Editing a minibinder against a Streptomyces DUF6907 protein

The target was a DUF6907 domain-containing protein from Streptomyces, possibly a single domain of it.

Target sequence: MSAPRTVTVPTLDQGDITIPEPTWCTGHQDARPEYRSDIGHTGAPRTLVYEGAELGTAMLVQDPFAVHADRSTKVLVELGGNSASLDPVELEALAASLIGYADTLRELSLQLAVLRAEEGQ

Starting binder: GLSKEDLEFAKKFVVRSLRRDGIIVNKASIKQLADLVEELAKNQSYPTVRKALHDAMNAAVADKDKMTDEEVIEKAMKLIREAIKKLNQ

The predicted pose of the binder on its target:
Amino acid sequence: MSAPRTVTVPTLDQGDITIPEPTWCTGHQDARPEYRSDIGHTGAPRTLVYEGAELGTAMLVQDPFAVHADRSTKVLVELGGNSASLDPVELEALAASLIGYADTLRELSLQLAVLRAEEGQ
Amino acid sequence: GLSKEDLEFAKKFVVRSLRRDGIIVNKASIKQLADLVEELAKNQSYPTVRKALHDAMNAAVADKDKMTDEEVIEKAMKLIREAIKKLNQ
Repeated sequence: MSAPRTVTVPTLDQGDITIPEPTWCTGHQDARPEYRSDIGHTGAPRTLVYEGAELGTAMLVQDPFAVHADRSTKVLVELGGNSASLDPVELEALAASLIGYADTLRELSLQLAVLRAEEGQ
Repeated sequence: GLSKEDLEFAKKFVVRSLRRDGIIVNKASIKQLADLVEELAKNQSYPTVRKALHDAMNAAVADKDKMTDEEVIEKAMKLIREAIKKLNQ
């Protein structure tokens, strides 16, 4: 097995610590110090965009040192917050966008299943 | 006060803490929590704000299995309000 990727991050309770960094994590270069138990990994956002508006986003997340939360890799999904009345052409365009986004979520689901299987090893 | 970056990081932490524990958080609640973080941060250092939020959020989610999502969010807001009052003494 190759050596795992690592990152050094500042904490409020343990100084700078070196922790494993998943390959999908976008990094911690702009992270502000936090308690070790609050550290999280976040993947690149996959956004649902329609007519220039972001209608939703999904990303891989993990909270490796959480006290209360599940430490397994998960996908965060946030949808909603927009509304409009649409004519038939616009409604079909939205439907096409949603179908494309469903494919993106299915890709994330497969990636997540592989990642969780690896975590179980 | 906090820099813009530190304030935004603190706001994101509160929402992330709820979401990582499986709490569904609507837009109105996110706005209310962000406003409370801004109030908490007015005259405080970043480490002080993050300690207060860390303690409040851990306490709010500790018994989540015995509470509805709305009850957890309300407790989080209550504890942050208590921290604001305590730090302003």

Nothing was tested at the bench, so every structure and every effect on binding here is a computed prediction.

The first design made the edit H54->I in helix 3 of the binder, where histidine lay against target Y35 and hydrogen bonded to target D38. This was predicted to be very harmful. Isoleucine found no lasting partner, and binder F9 and F13 lost contacts too. A hydrocarbon side chain cannot hydrogen bond to a carboxylate, so the edit probably removed an anchor.

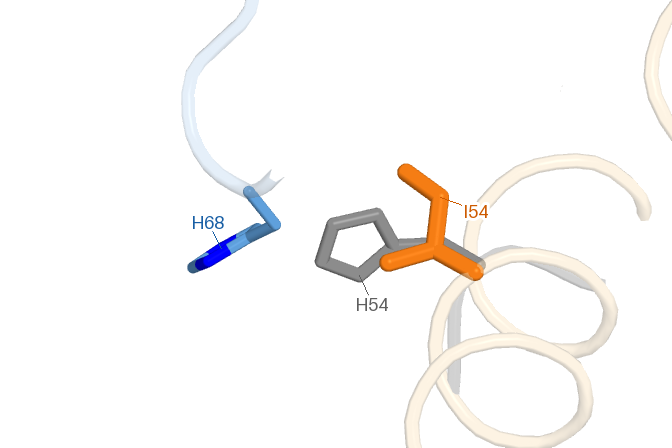
H54->I near target H68, with the old binder overlaid on the new pose, the old side chain gray, the new one orange and target residues blue. These views use one predicted model apiece and draw its polar contacts as dashes; the text goes by what most predictions agree on, which may be fewer bonds.

Next came P47->I, replacing a helix 3 proline that rested on target L12. The prediction was that it was harmless. Isoleucine only grazed L12, which suggests that close packing at this spot contributed little.

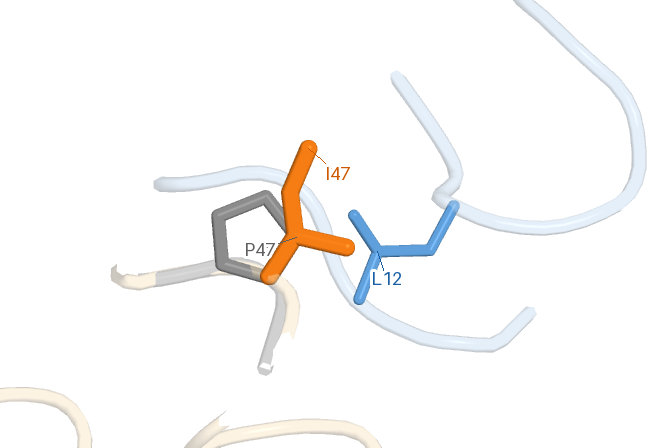
P47->I beside target L12.

F9->G removed a helix 1 ring that covered target A31, R32 and E34. Losing it was predicted to be harmless. Glycine made no persistent contact, and binder R50 lost its packing on target E34 and its salt bridge to target D38. Apparently the interface could spare these interactions.

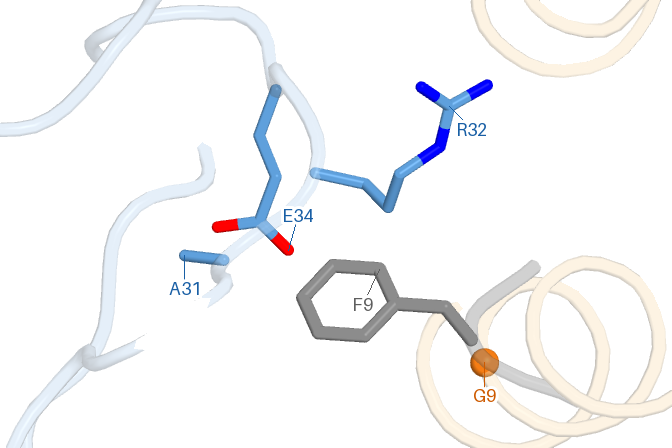
F9->G with target A31, R32 and E34.

In helix 3, R50->M replaced an arginine that touched target L12 and formed salt bridges with target E34 and D38. The edit was predicted to be helpful, and this design became the parent sequence. Methionine kept only the L12 contact. Meanwhile binder R19 gained contacts with target S83 and S85, and binder R20 settled against target D38 while losing a hydrogen bond to the backbone of target S37. Binder R16 and R20 already paired with E34 and D38, so another positive charge may have been redundant, and a flexible nonpolar chain may have suited the leucine better.

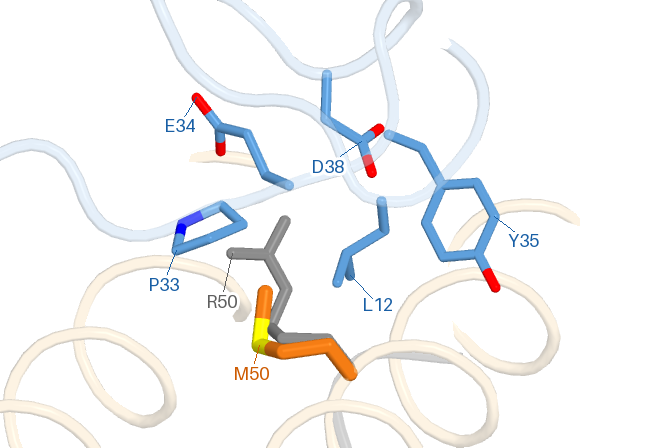
R50->M among target L12, P33, E34, Y35 and D38.

With M50 in place, R19->L changed a helix 1 residue that lay on target L76 and S83, hydrogen bonding to S83 and, through its backbone, to target S85. It came out harmless in the prediction. Leucine packed against target L76, S83 and A84 without those hydrogen bonds, and binder D21 lost hold of target A69. Nonpolar packing on these strands may have offset the losses.

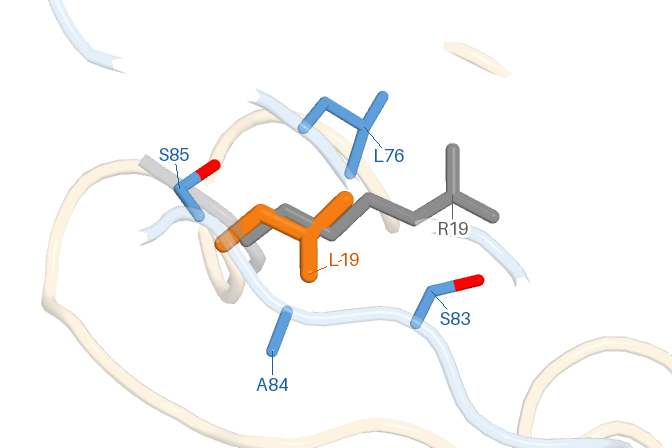
R19->L against target L76, S83, A84 and S85.

N58->D put a negative charge where a helix 3 asparagine leaned on target H68. No real change was predicted. Aspartate hardly reached the histidine, while binder R20 regained its bond to the target S37 backbone. The H68 contact here was probably peripheral.

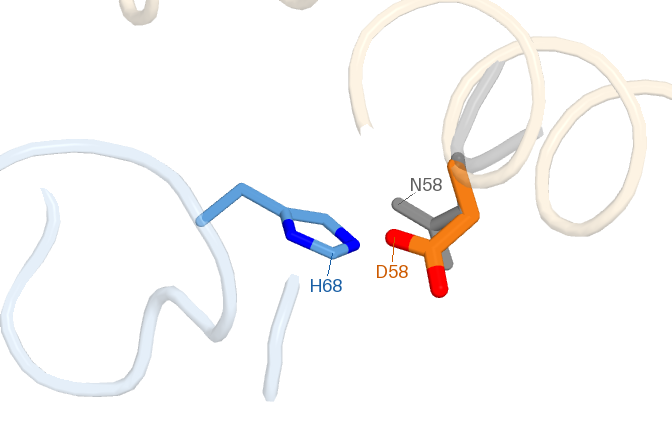
N58->D next to target H68.

The edit V25->L fell in a binder loop, where valine made a backbone-to-backbone hydrogen bond with target S83. It was predicted to be harmful. Leucine retained that bond, so the contacts do not explain the result. One possibility is that valine, which branches close to the backbone and favors extended conformations, held the loop in a better shape.

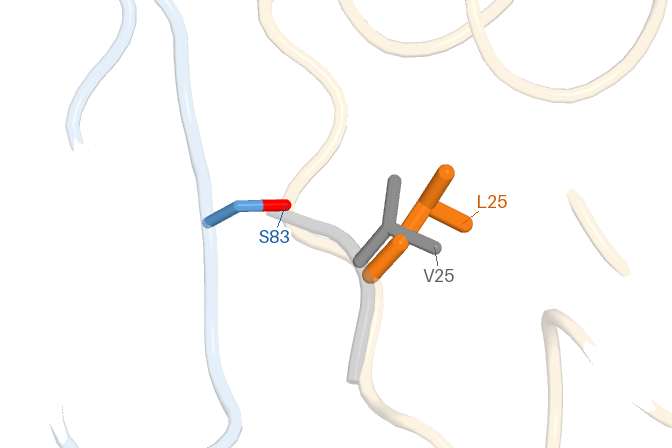
V25->L alongside target S83.

R20->E reversed a charge in helix 1. The arginine packed against target D38, D63 and A69, formed a salt bridge with D38, and hydrogen bonded through its backbone to target K74. The predicted effect was very harmful. Glutamate kept only the contact with D63, placing one negative charge beside another. Trading attraction for repulsion in this acidic patch was the likely cause.

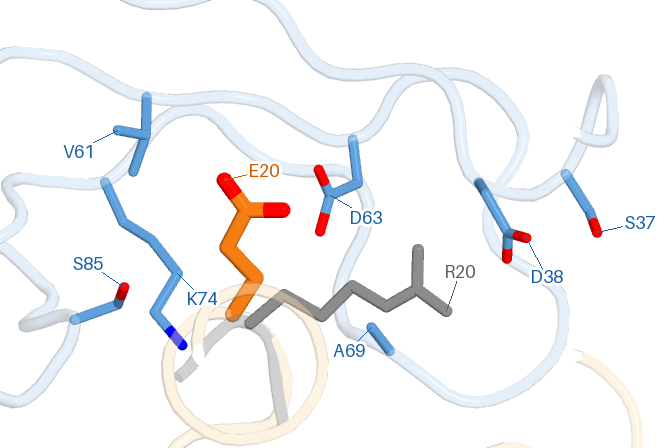
R20->E with target S37, D38, D63, A69 and K74.

H54->A shortened the binder histidine that touched target Y35 and hydrogen bonded to target D38. This was predicted to do severe harm. Alanine still reached Y35, but the D38 bond disappeared, as did the contacts of binder D21 with target A69 and binder V61 with target H68. With both a small and a bulky nonpolar replacement faring badly, the missing polar ring seemed a better explanation than size.

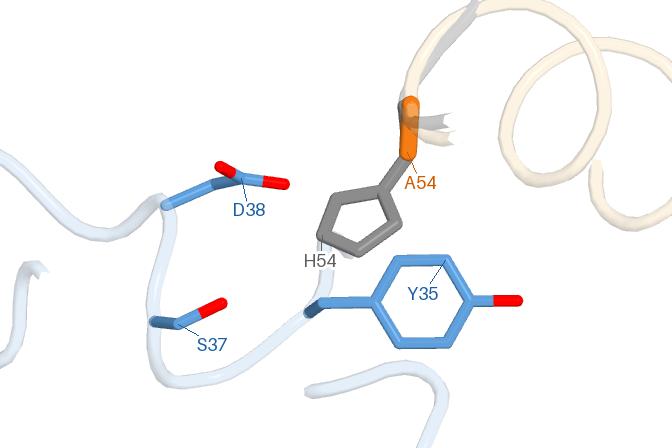
H54->A near target Y35, S37 and D38.

Back in helix 1, R16->W replaced an arginine that made salt bridges with target E34 and D63 and hydrogen bonded to the backbone of target D38. The swap was predicted to be harmful. Tryptophan spread across target D38, I39, G40 and D63 and hydrogen bonded to D63. That broader packing apparently could not make up for a positive charge between acidic residues.

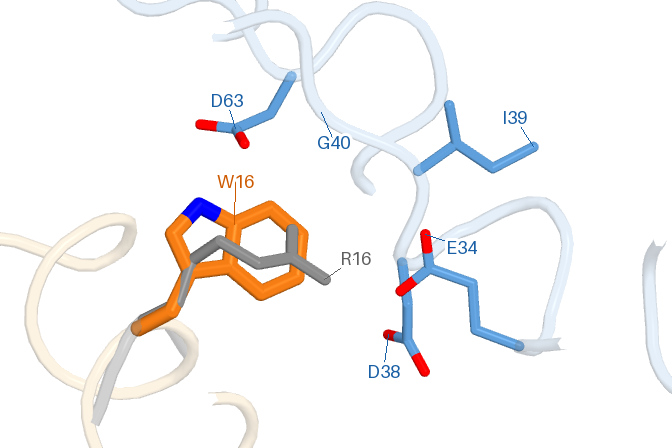
R16->W among target E34, D38, I39, G40 and D63.

R20->H put a shorter side chain in place of the binder arginine that paired with target D38 and touched target D63, A69 and K74. The prediction marked it as harmful, though less so than glutamate. Histidine packed on target V61 and D63 and hydrogen bonded to D63, while binder R19 lost its contacts with target S83 and S85. Being mostly neutral, histidine probably avoided repulsion but could not replace the salt bridge.

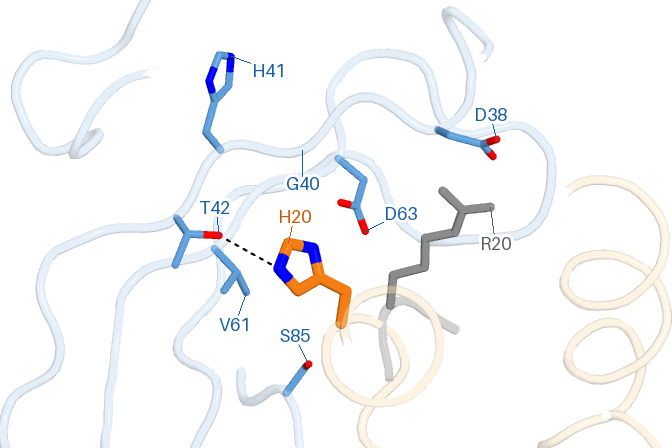
R20->H with target D38, V61, D63 and S85.

D6->E lengthened the helix 1 acid that formed a salt bridge with target R32. It was predicted to be harmless. Glutamate only brushed R32, so that bridge was probably worth little, as is common for charge pairs exposed to water.

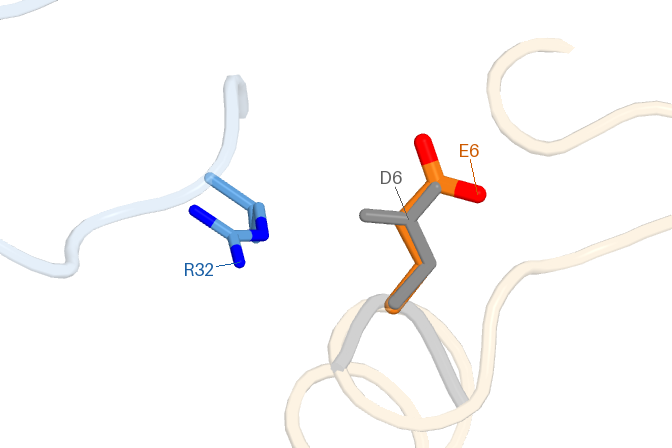
D6->E beside target R32.

In helix 3, Y46->D replaced a tyrosine that lay against target R32 and P33 and hydrogen bonded to the P33 backbone. This edit was predicted to be highly harmful. Aspartate held no stable contact, and binder M50 came away from target L12. Although an acid might in principle pair with R32, this one likely lacked both the reach and the flat surface of tyrosine.

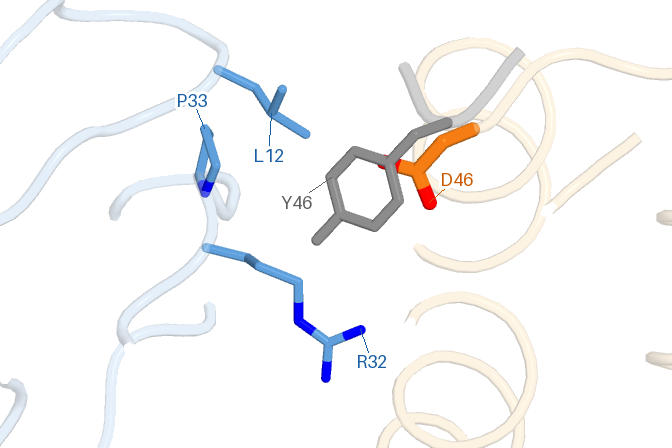
Y46->D near target L12, R32 and P33.

F9->Y added a hydroxyl to the helix 1 ring, which in the parent sequence touched target R32 and E34. The predicted effect was neutral. Tyrosine kept both contacts, reached target A31 and hydrogen bonded to E34. Since neither removing the ring nor extending it mattered much, this position appeared permissive.

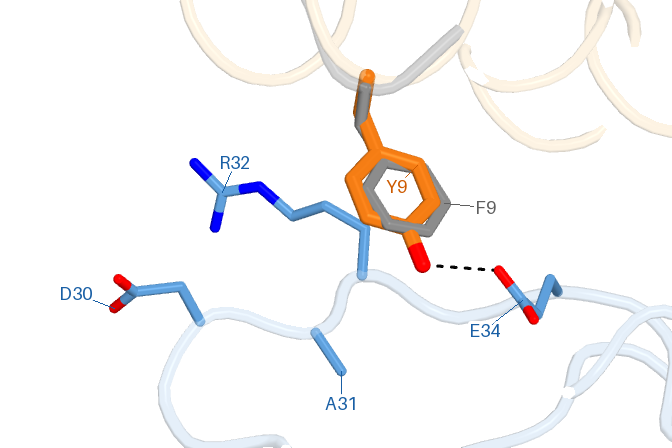
F9->Y with target D30, A31, R32 and E34.

Y46->K placed a positive charge where the binder tyrosine packed on target R32 and P33 and bonded to the P33 backbone. A very harmful effect was predicted. Lysine lost those interactions and sat close to the like-charged R32. Repulsion may have contributed, but the opposite charge had also fared badly, so loss of the ring and its hydroxyl was the likelier shared cause.

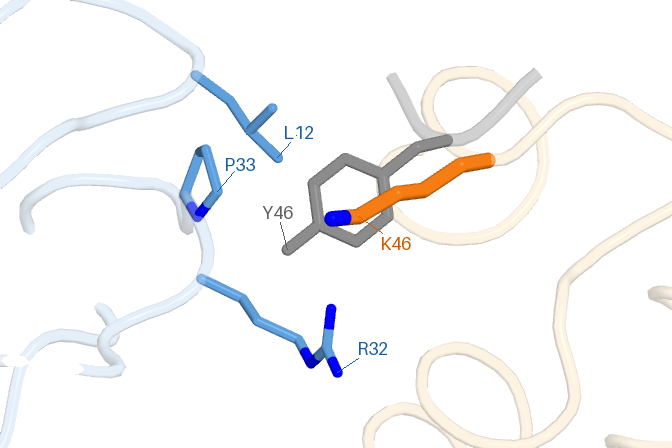
Y46->K with target L12, R32 and P33.

R20->W brought a large aromatic to the site of the binder arginine that bridged to target D38 and packed on target D63 and A69. It was predicted to be severely harmful. Tryptophan lay on target G40, V61 and D63 and kept the backbone bond to target K74. Binder D21 lost its bond to target A69 and ended up near the like-charged D63, and binder V61 left target H68. Every replacement for R20 had forfeited the D38 salt bridge, which pointed to a need for a long, positive side chain.

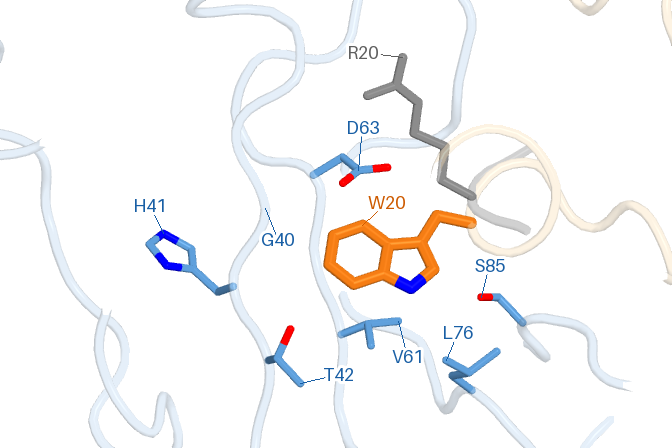
R20->W among target G40, V61, D63 and L76.

R19->Q swapped out the helix 1 arginine that rested on target L76 and S83 and hydrogen bonded with target S83 and S85. The prediction called it helpful, making this design the new parent sequence. Glutamine preserved those interactions, added packing on target A84 and gained a backbone-to-backbone hydrogen bond with S85. It seemed to combine the fit of leucine with the hydrogen bonding of arginine, perhaps letting the binder sit closer to the strand.

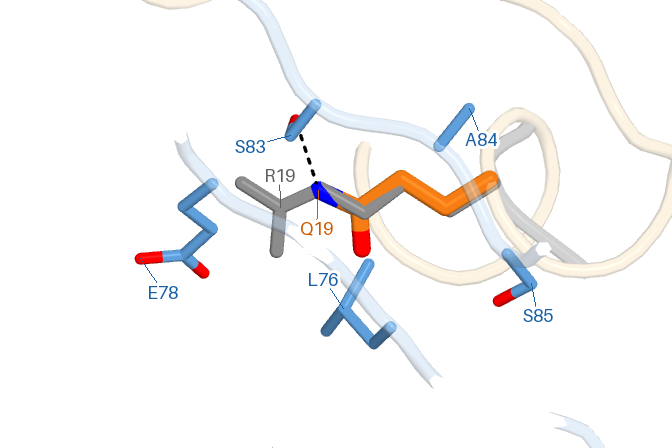
R19->Q against target L76, E78, S83, A84 and S85.

On the parent sequence carrying Q19 and M50, N58->L replaced the helix 3 asparagine that touched target H68. This was predicted to be harmless. Leucine packed on target V67 and its backbone hydrogen bonded to H68, while binder R20 gained a bond to the target D38 backbone. As with aspartate, the site seemed fairly indifferent to side chain chemistry.

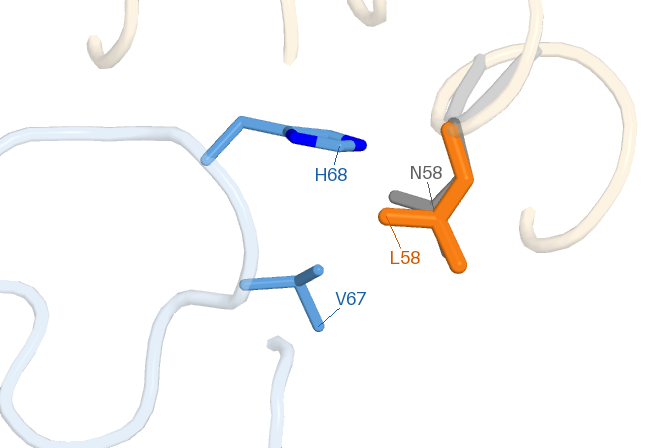
N58->L next to target V67 and H68.

V25->L was then made with Q19 present, again at the loop valine whose backbone bonded to that of target S83. The edit was predicted to be harmful. This time leucine kept no consistent contact, and binder Q19 lost its packing on target S83 and A84 and its backbone-to-backbone bond with target S85. Harm in both backgrounds suggested that valine supported the loop's shape, though the contacts reflected this only here.

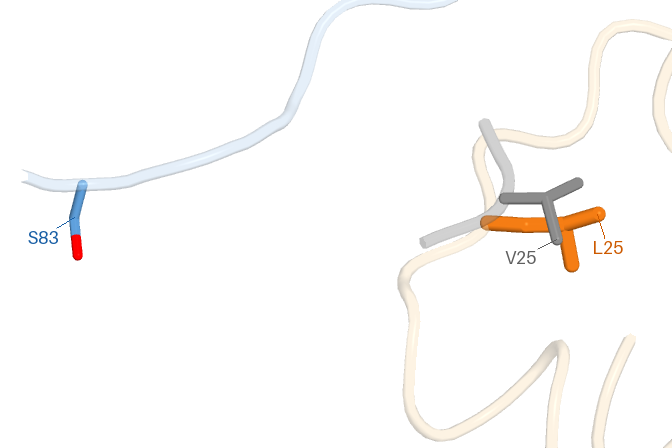
V25->L beside target S83.

The best design overall was R19->Q + R50->M, whose predicted binding was far better than that of the starting binder, with a confidently modelled interface.

Final binder: GLSKEDLEFAKKFVVRSLQRDGIIVNKASIKQLADLVEELAKNQSYPTVMKALHDAMNAAVADKDKMTDEEVIEKAMKLIREAIKKLNQ

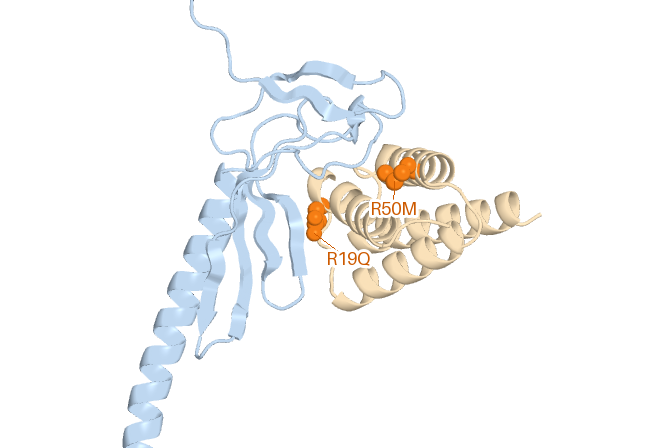
The final complex, with the target pale blue, the binder pale orange and the side chains that differ from the start as orange spheres.

The predictions favor a binder that meets the target's acidic E34, D38 and D63 with arginines at positions 16 and 20, and offers D38 a hydrogen bond from histidine at 54. They also favor tyrosine at binder position 46, lying against target R32 and P33, and nonpolar methionine over arginine at 50, beside target L12. Along the target strand from S83 to S85, the preferred binder residues are a neutral, hydrogen-bonding glutamine at 19 and valine at 25.

Binder positions 6, 9, 47 and 58 tolerated the edits tried and look like the places with most freedom. The changes to avoid, by these predictions, are an acid or aromatic ring at 20, tryptophan at 16, a nonpolar replacement at 54, a charge at 46 and leucine at 25.